Mutations in a nanobody designed against a DUF4258 domain-containing protein

The target is a DUF4258 domain-containing protein from bacterial candidate phyla.

Target sequence: MELKFNYGKRELYLSHHAADRMFQRAGCRDIKEVSEKTAEIINNGFAAKIKLSRGTETVIAYKDFCIHIRENTITTVKYNNAYFCAA

Starting nanobody, numbered sequentially along the chain: QVQLQESGGGLVQSGGSLRLSCAASRNSVFTYGGGWYRQAPGNQRELVASILGDGGTYYVDSVKGRFTISRDIAENTVYLQMNSLNPEDTAVYYCKGAEYYYHRYYDYWGKGTQVTVSS

The predicted pose of the binder on its target:
């Protein structure tokens, strides 16, 4: 299943790995829920560029989850630890 | 309830600058993150710039190098400095903030401020 998402003027593609993480971590029960949860994060989240050992990625954080994007592909879904804040 | 109020929009000529401000009515709203979205007619709303609680930032490619997001936590305000504006930057700009309250996530959207860039 190829899931595509509009992000401004870009299209993002959900990788099979990221879809599996949506089932495992975000409690999605089917592809419709994977699509809806991914769109919710994309449309409502805050983003940052992060440096990883393999290169720079974009992270979008919303509620309990973050998605990682490399080029135009959503590569994975992780739990959001964005509770960190200044002092 | 929490309210976000944008200001600083308006009409400007191409090459000009504007500074958007967004003030929150509660002081915790920008602690975990804040951002600016924009929407032009007929387009989907897009994230323009954001800043996370640890200070990490994001800019959409079309504004990188021209726009700067910042925040003043003590004043409950986020800013967007917009330089070298061009007509493609014309849109309604929405401020967004978020907070955790009793272990629940709440996000808030401003009402929007129009930015119009003439050629």
């Amino acid at each position: 299943m190829e899931l595509k998402f509009n992000y401004g003027k870009r299209e993002l593609y959900l990788s099979h790995h990221a879809a599996d993480r949506m089932f495992q971590r975000a409690g999605c029960r089917d592809i419709k829920e994977v699509s809806e949860k991914t769109a919710e994060i994309i449309n409502n989240g805050f983003a940052a560029k992060i440096k990883l050992s393999r290169g720079t990625e974009t992270v979008i954080a919303y509620k309990d989850f973050c998605i990682h994007i490399r080029e135009n592909t959503i590569t994975t879904v992780k739990y959001n630890n964005a509770y960190f804040c200044a002092a | 309830q929490v309210q976000l109020q944008e200001s600083g929009g308006g009409l400007v000529q191409s090459g000009g600058s504007l500074r958007l401000s967004c003030a929150a009515s509660r002081n915790s709203v920008f602690t975990y993150g804040g951002g600016w979205y924009r929407q032009a007619p007929g387009n989907q709303r897009e994230l323009v710039a954001s800043i996370l609680g640890d200070g990490g930032t994001y800019y959409v490619d079309s504004v990188k190098g021209r726009f700067t997001i910042s925040r003043d936590i003590a004043e409950n305000t986020v800013y967007l400095q917009m330089n070298s504006l061009n007509p493609e930057d014309t849109a309604v700009y929405y401020c967004k903030g978020a907070e955790y309250y009793y272990h629940r996530y709440y996000d808030y959207w401003g009402k929007g401020t129009q930015v119009t860039v003439s050629s």

All structures and binding effects reported here are predictions, not measurements.

Round 1. The binder changes T to M at position 31 in CDR1 and D to Y at position 54 in CDR2. T31 has no stable target contact, and D54 grazes target F84. Predicted binding improves over the starting design, and this variant becomes the parent. M31 stays free and Y54 brushes target Y83, while binder Y58 gains a hydrogen bond to target R10 and binder Y37 and D107 lose theirs. These contacts do not clearly explain the gain.

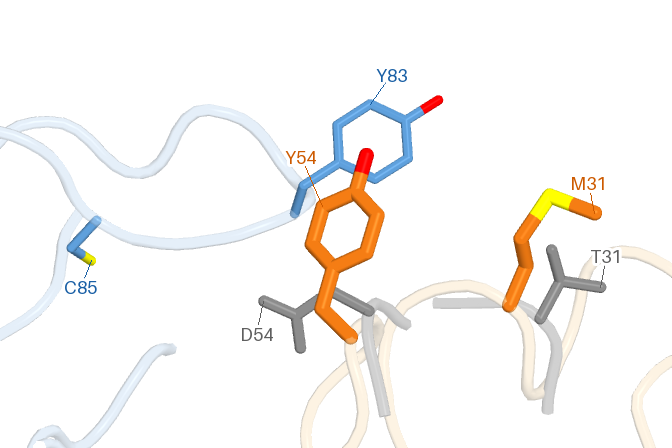
Mutations to M31 and Y54 near target Y83 and C85, with old side chains gray, new ones orange and target residues blue. Dashes in these pictures mark polar contacts in a single prediction; a bond that most other predictions lack is treated as absent in the text.

Round 2. The mutations are Y to F at position 58 in CDR2 and G to P at position 97 in CDR3. Y58 lies against target Y7, A47, A48, K49 and T58 and hydrogen-bonds to R10; G97 grazes target F46. The predicted effect is strongly unfavorable for binding. No reliable pose emerges, so the missing hydroxyl and proline's backbone constraint are only possible causes.

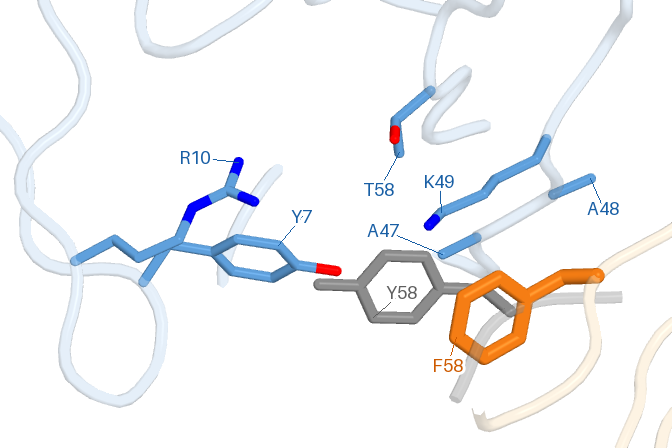
Y to F at position 58, with target Y7, R10 and K49.

Round 3. G changes to I at position 35 in CDR1, and G to H at position 56 in CDR2. G35 lightly touches target F46, and G56 skims target A47 and A48. The model estimates that the pair greatly diminishes binding. It cannot place the variant with confidence, perhaps because these sites lack room for large side chains.

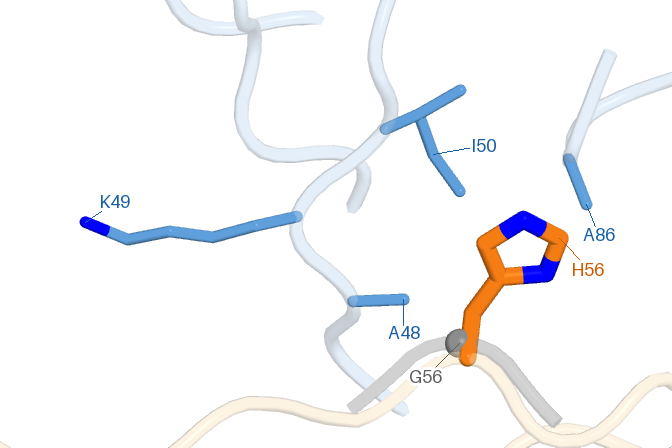
G to H at position 56, with target A48, K49 and I50.

Round 4. Y becomes F at position 32 in CDR1, and S becomes R at position 50 in CDR2. Y32 rests on target A82, while S50 contacts target A47 and hydrogen-bonds to its backbone. Introduced into the binder, these mutations severely compromise predicted affinity. The pose is uncertain, but arginine may be too long to replace serine so near the target strand.

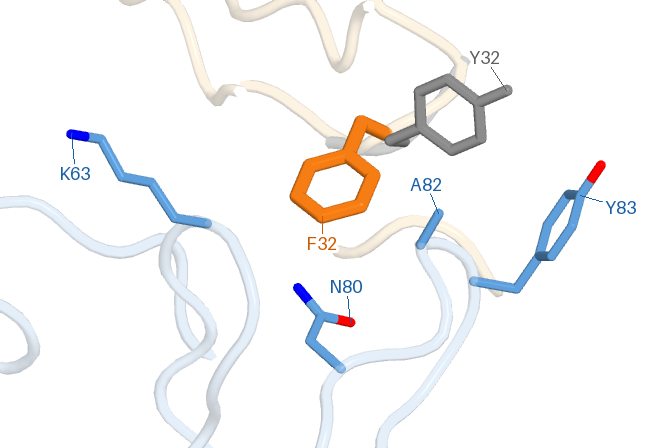
Y to F at position 32, overlaid on the parent's pose, with target K63, N80, A82 and Y83.

Round 5. The binder changes G to M at position 34 in CDR1 and A to F at position 98 in CDR3. G34 brushes target F46, and A98 packs against it. The resulting binder is predicted to grip the target far less firmly than the parent. No dependable complex is found; enlarging both residues plausibly crowds the target's ring.

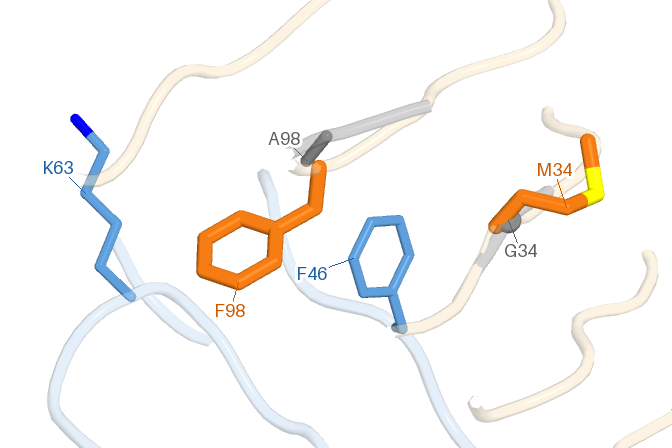
Mutations to M34 and F98, with target F46 and K63.

Round 6. Consider Y to R at position 58 with Y to F at position 100 in CDR3. Y58 spans the target patch around A48 and bonds to R10, while Y100 grazes target K63 and D64. The pair badly hurts predicted binding and leaves the pose unresolved. Arginine may be repelled by target R10 and K49, although the lost hydroxyl at position 100 could also matter.

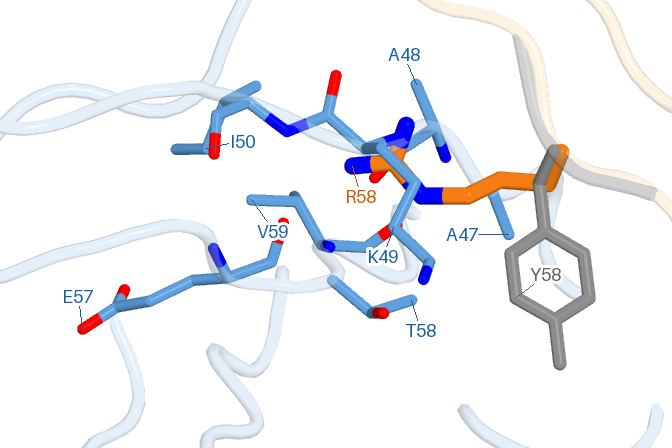
Y to R at position 58, overlaid on the parent's pose, with target A47, A48, K49 and T58.

Round 7. Y changes to K at position 32 and S to R at position 50, replacing residues that touch target A82 and A47, respectively. Modelled binding deteriorates sharply versus the parent, with no trustworthy pose. R50 is shared with round 4 and is a reasonable suspect, but both variants also remove binder Y32.

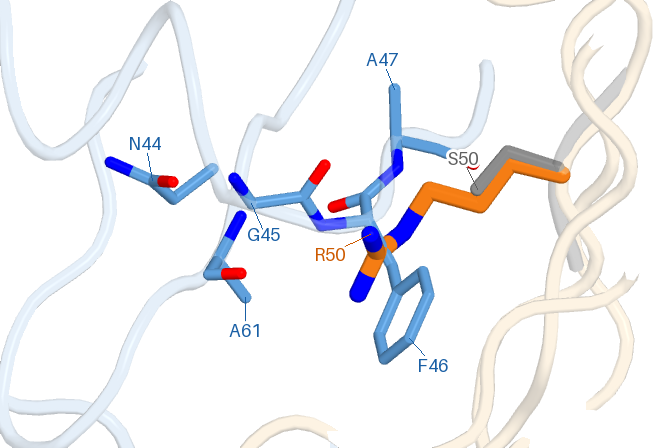
S to R at position 50, overlaid on the parent's pose, with target G45, F46 and A47.

Round 8. The mutations are M to S at position 31 and Y to G at position 102 in CDR3. Neither old residue contacts the target consistently. The computed effect is favorable for binding, and both mutations enter the parent. S31 brushes target Y83 and G102 stays free. Binder Y32 leaves target A82 to pack against F46 and A61 and hydrogen-bond to the Y62 backbone. The smaller residues may let the loops settle differently.

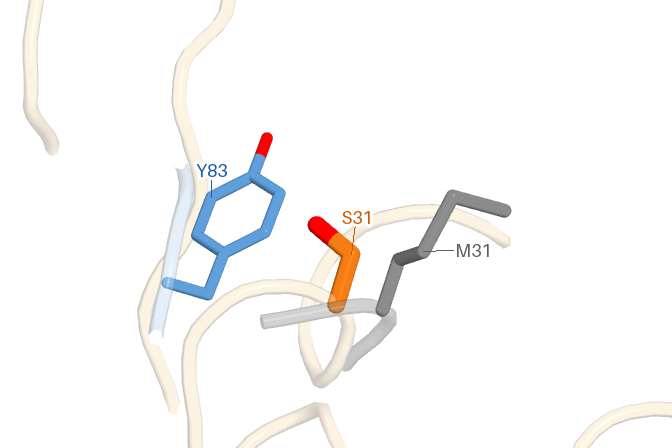
M to S at position 31, with target Y83.

Round 9. In CDR2, L becomes V at position 52 and T becomes Q at position 57. L52 contacts target F46, A48 and A61, and T57 pairs backbone to backbone with target K49. The model estimates greatly diminished binding. Q57 keeps the backbone bond, but V52 trades target F46 and A61 for F84, and binder Y32 loses target F46 and Y62. Valine probably fills this hydrophobic site less well.

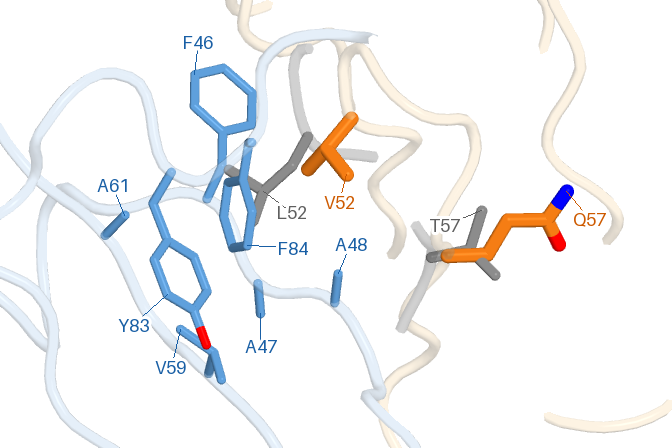
Mutations to V52 and Q57, with target F46, A48, A61 and F84.

Round 10. CDR1 changes G to Y at position 33 and G to A at position 34. Both glycines lightly touch target F46. Together the mutations give a predicted affinity that is severely compromised. No pose is reliable; tyrosine, much the larger addition, is the likelier source of crowding.

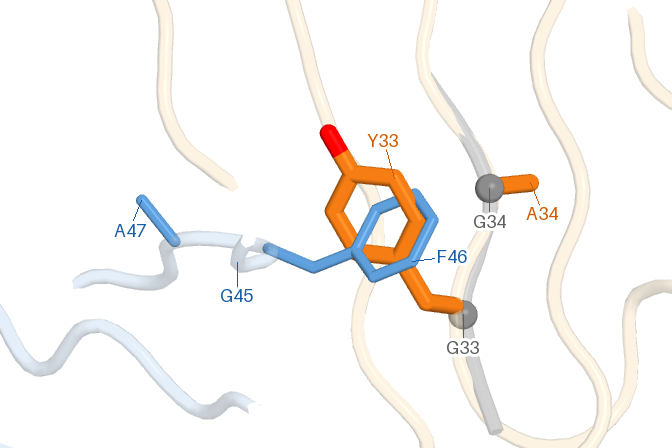
Mutations to Y33 and A34, overlaid on the parent's pose, with target G45, F46 and A47.

Round 11. G becomes M at position 34, and Y becomes H at position 100. G34 grazes target F46; in this parent, Y100 lies against target K63 and Y83 and hydrogen-bonds to D64. The variant is expected to grip less firmly than the parent. M34 still only grazes the target, H100 merely skims target K63 and D64, and binder Y58 loses its bond to target R10. The shorter histidine probably cannot reproduce tyrosine's contacts.

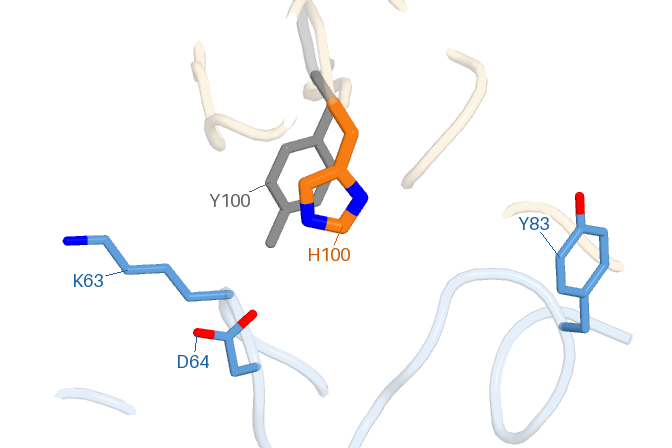
Y to H at position 100, with target K63, D64 and Y83.

Round 12. Consider Y to T at position 58 with G to R at position 97. Y58 covers the target's A47 to K49 stretch and reaches Y7 and R10, while G97 brushes target F46. The pair greatly hurts modelled binding, and the binder's placement is uncertain. Threonine may cover too little surface, and arginine may not fit beside target F46.

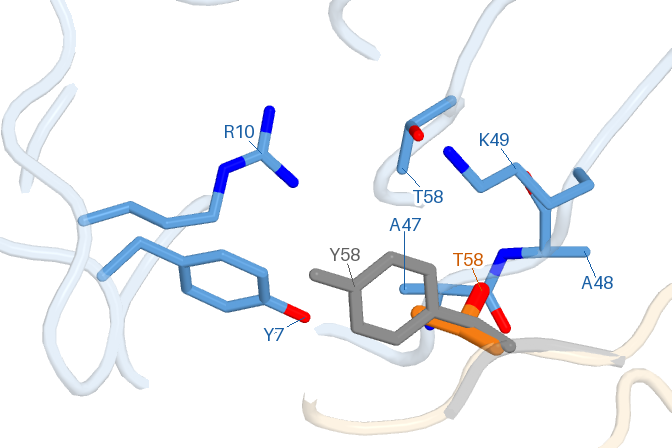
Y to T at position 58, overlaid on the parent's pose, with target Y7, R10 and K49.

Round 13. The mutations are G to V at position 35, which skims target F46, and Y to Q at position 58, which contacts the target's Y7, R10 and A48 region. Predicted binding deteriorates steeply versus the parent. Without a dependable pose, crowding by valine and loss of the aromatic ring both remain plausible.

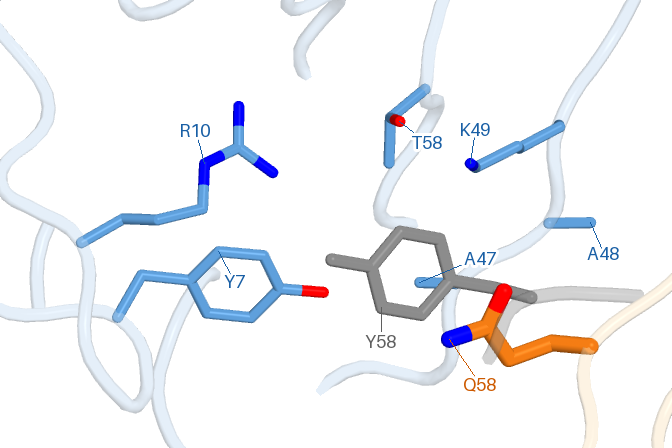
Y to Q at position 58, with target Y7, R10 and A48.

Round 14. The binder changes G to A at position 34 and Y to P at position 54. G34 grazes target F46, and Y54 rests on target A48 and F84. The predicted effect is favorable for binding, and the variant becomes the parent. A34 keeps its light contact, while binder Y32 and L52 join P54 against target F84, with Y32 leaving target Y83. Proline may stiffen CDR2 in a useful shape. The tolerance of A34 also points to binder Y33 as the problem in round 10.

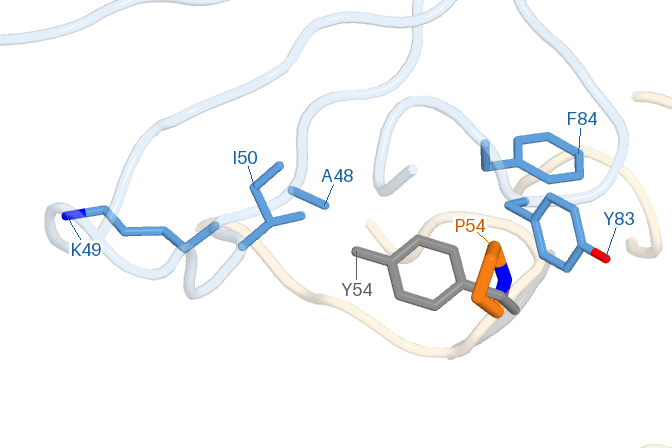
Y to P at position 54, with target A48, Y83 and F84.

Round 15. In CDR2, G becomes N at position 53 and Y becomes E at position 58. G53 brushes target F84, and Y58 has its broad contact extending to target Y7 and R10. With these mutations, computed affinity is heavily compromised. N53 has no stable contact. E58 forms a salt bridge with target K49 and a hydrogen bond to target T58, but loses Y7 and R10. The new polar contacts apparently cannot offset the loss of the ring, the glycine or both.

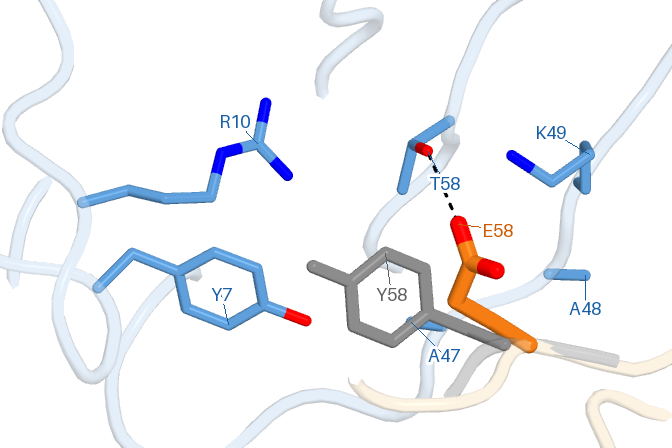
Y to E at position 58, with target Y7, R10, K49 and T58.

Round 16. P changes to M at position 54 and Y to V at position 58. P54 sits against target F84, and Y58 bridges target Y7, R10 and the A48 strand. The resulting binder is predicted to hold far less firmly than the parent. M54 only grazes target Y83, and V58 retains just target A47, A48 and K49. Reduced packing at both sites likely contributes.

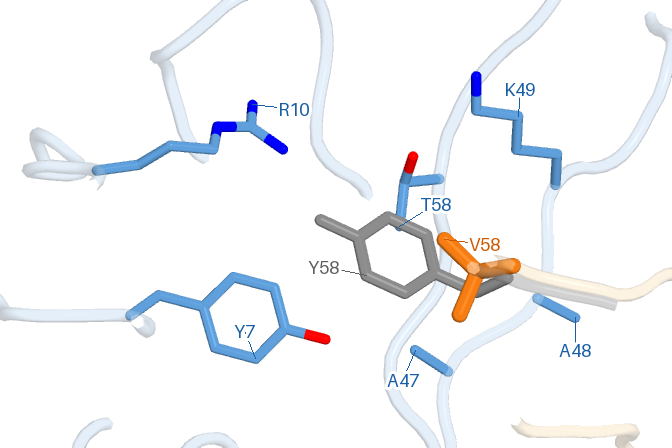
Y to V at position 58, with target Y7, R10, A48 and K49.

Round 17. Consider G to S at position 33 with Y to D at position 100. G33 skims target F46; Y100 packs against target K63 and hydrogen-bonds to the K63 and D64 backbone and the D64 side chain. The pair hurts predicted binding. S33 packs against target F46, but D100 has no lasting contact and binder Y32 loses target F46, A61 and its bond to Y62. Aspartate may be too short and repelled by target D64, while serine may displace its neighbor.

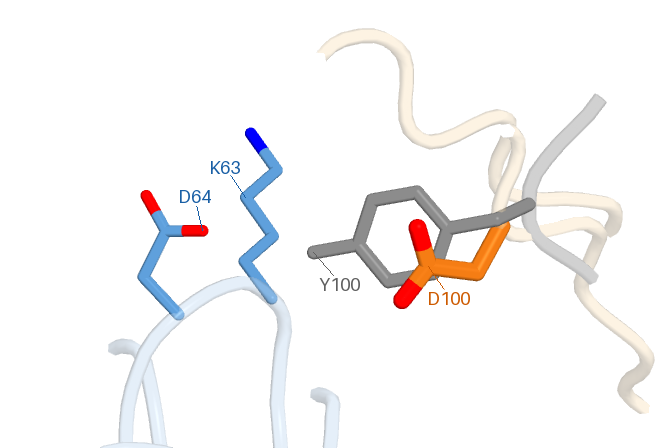
Y to D at position 100, with target K63 and D64.

The best design is that of round 14, which differs from the start by S31, A34, P54 and G102. It is predicted to bind far better than the start, and its interface is modelled with confidence.

Final sequence: QVQLQESGGGLVQSGGSLRLSCAASRNSVFSYGAGWYRQAPGNQRELVASILGPGGTYYVDSVKGRFTISRDIAENTVYLQMNSLNPEDTAVYYCKGAEYYGHRYYDYWGKGTQVTVSS

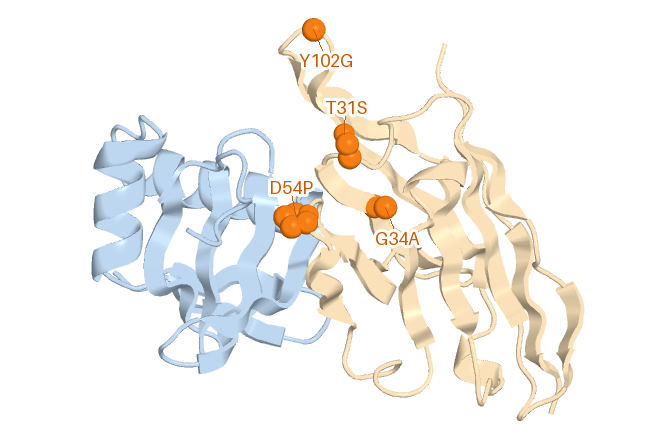
The final complex, with the target pale blue, the binder pale orange and side chains that differ from the start as orange spheres.

The predictions favor an interface built on tyrosines that both pack and hydrogen-bond. Binder Y58 covers target Y7, A47 to K49 and T58 and bonds to R10. Binder Y32 lies among target F46, A61 to K63 and F84, and binder Y100 engages target K63 and D64. Hydrophobic L52 and compact P54 in the binder meet target F84, while binder S50, T57 and K96 hydrogen-bond to the target backbone at A47, K49 and N44, respectively.

Around target F46, the predictions favor glycine or alanine as found at binder positions 33 to 35, 97 and 98, and they also favor the small pair S31 and G102. They disfavor bulk beside target F46, arginine at binder position 50, a shorter side chain at 52, and every tested replacement of binder Y32, Y58 or Y100. Because all mutations come in pairs, these preferences for individual positions remain inferences.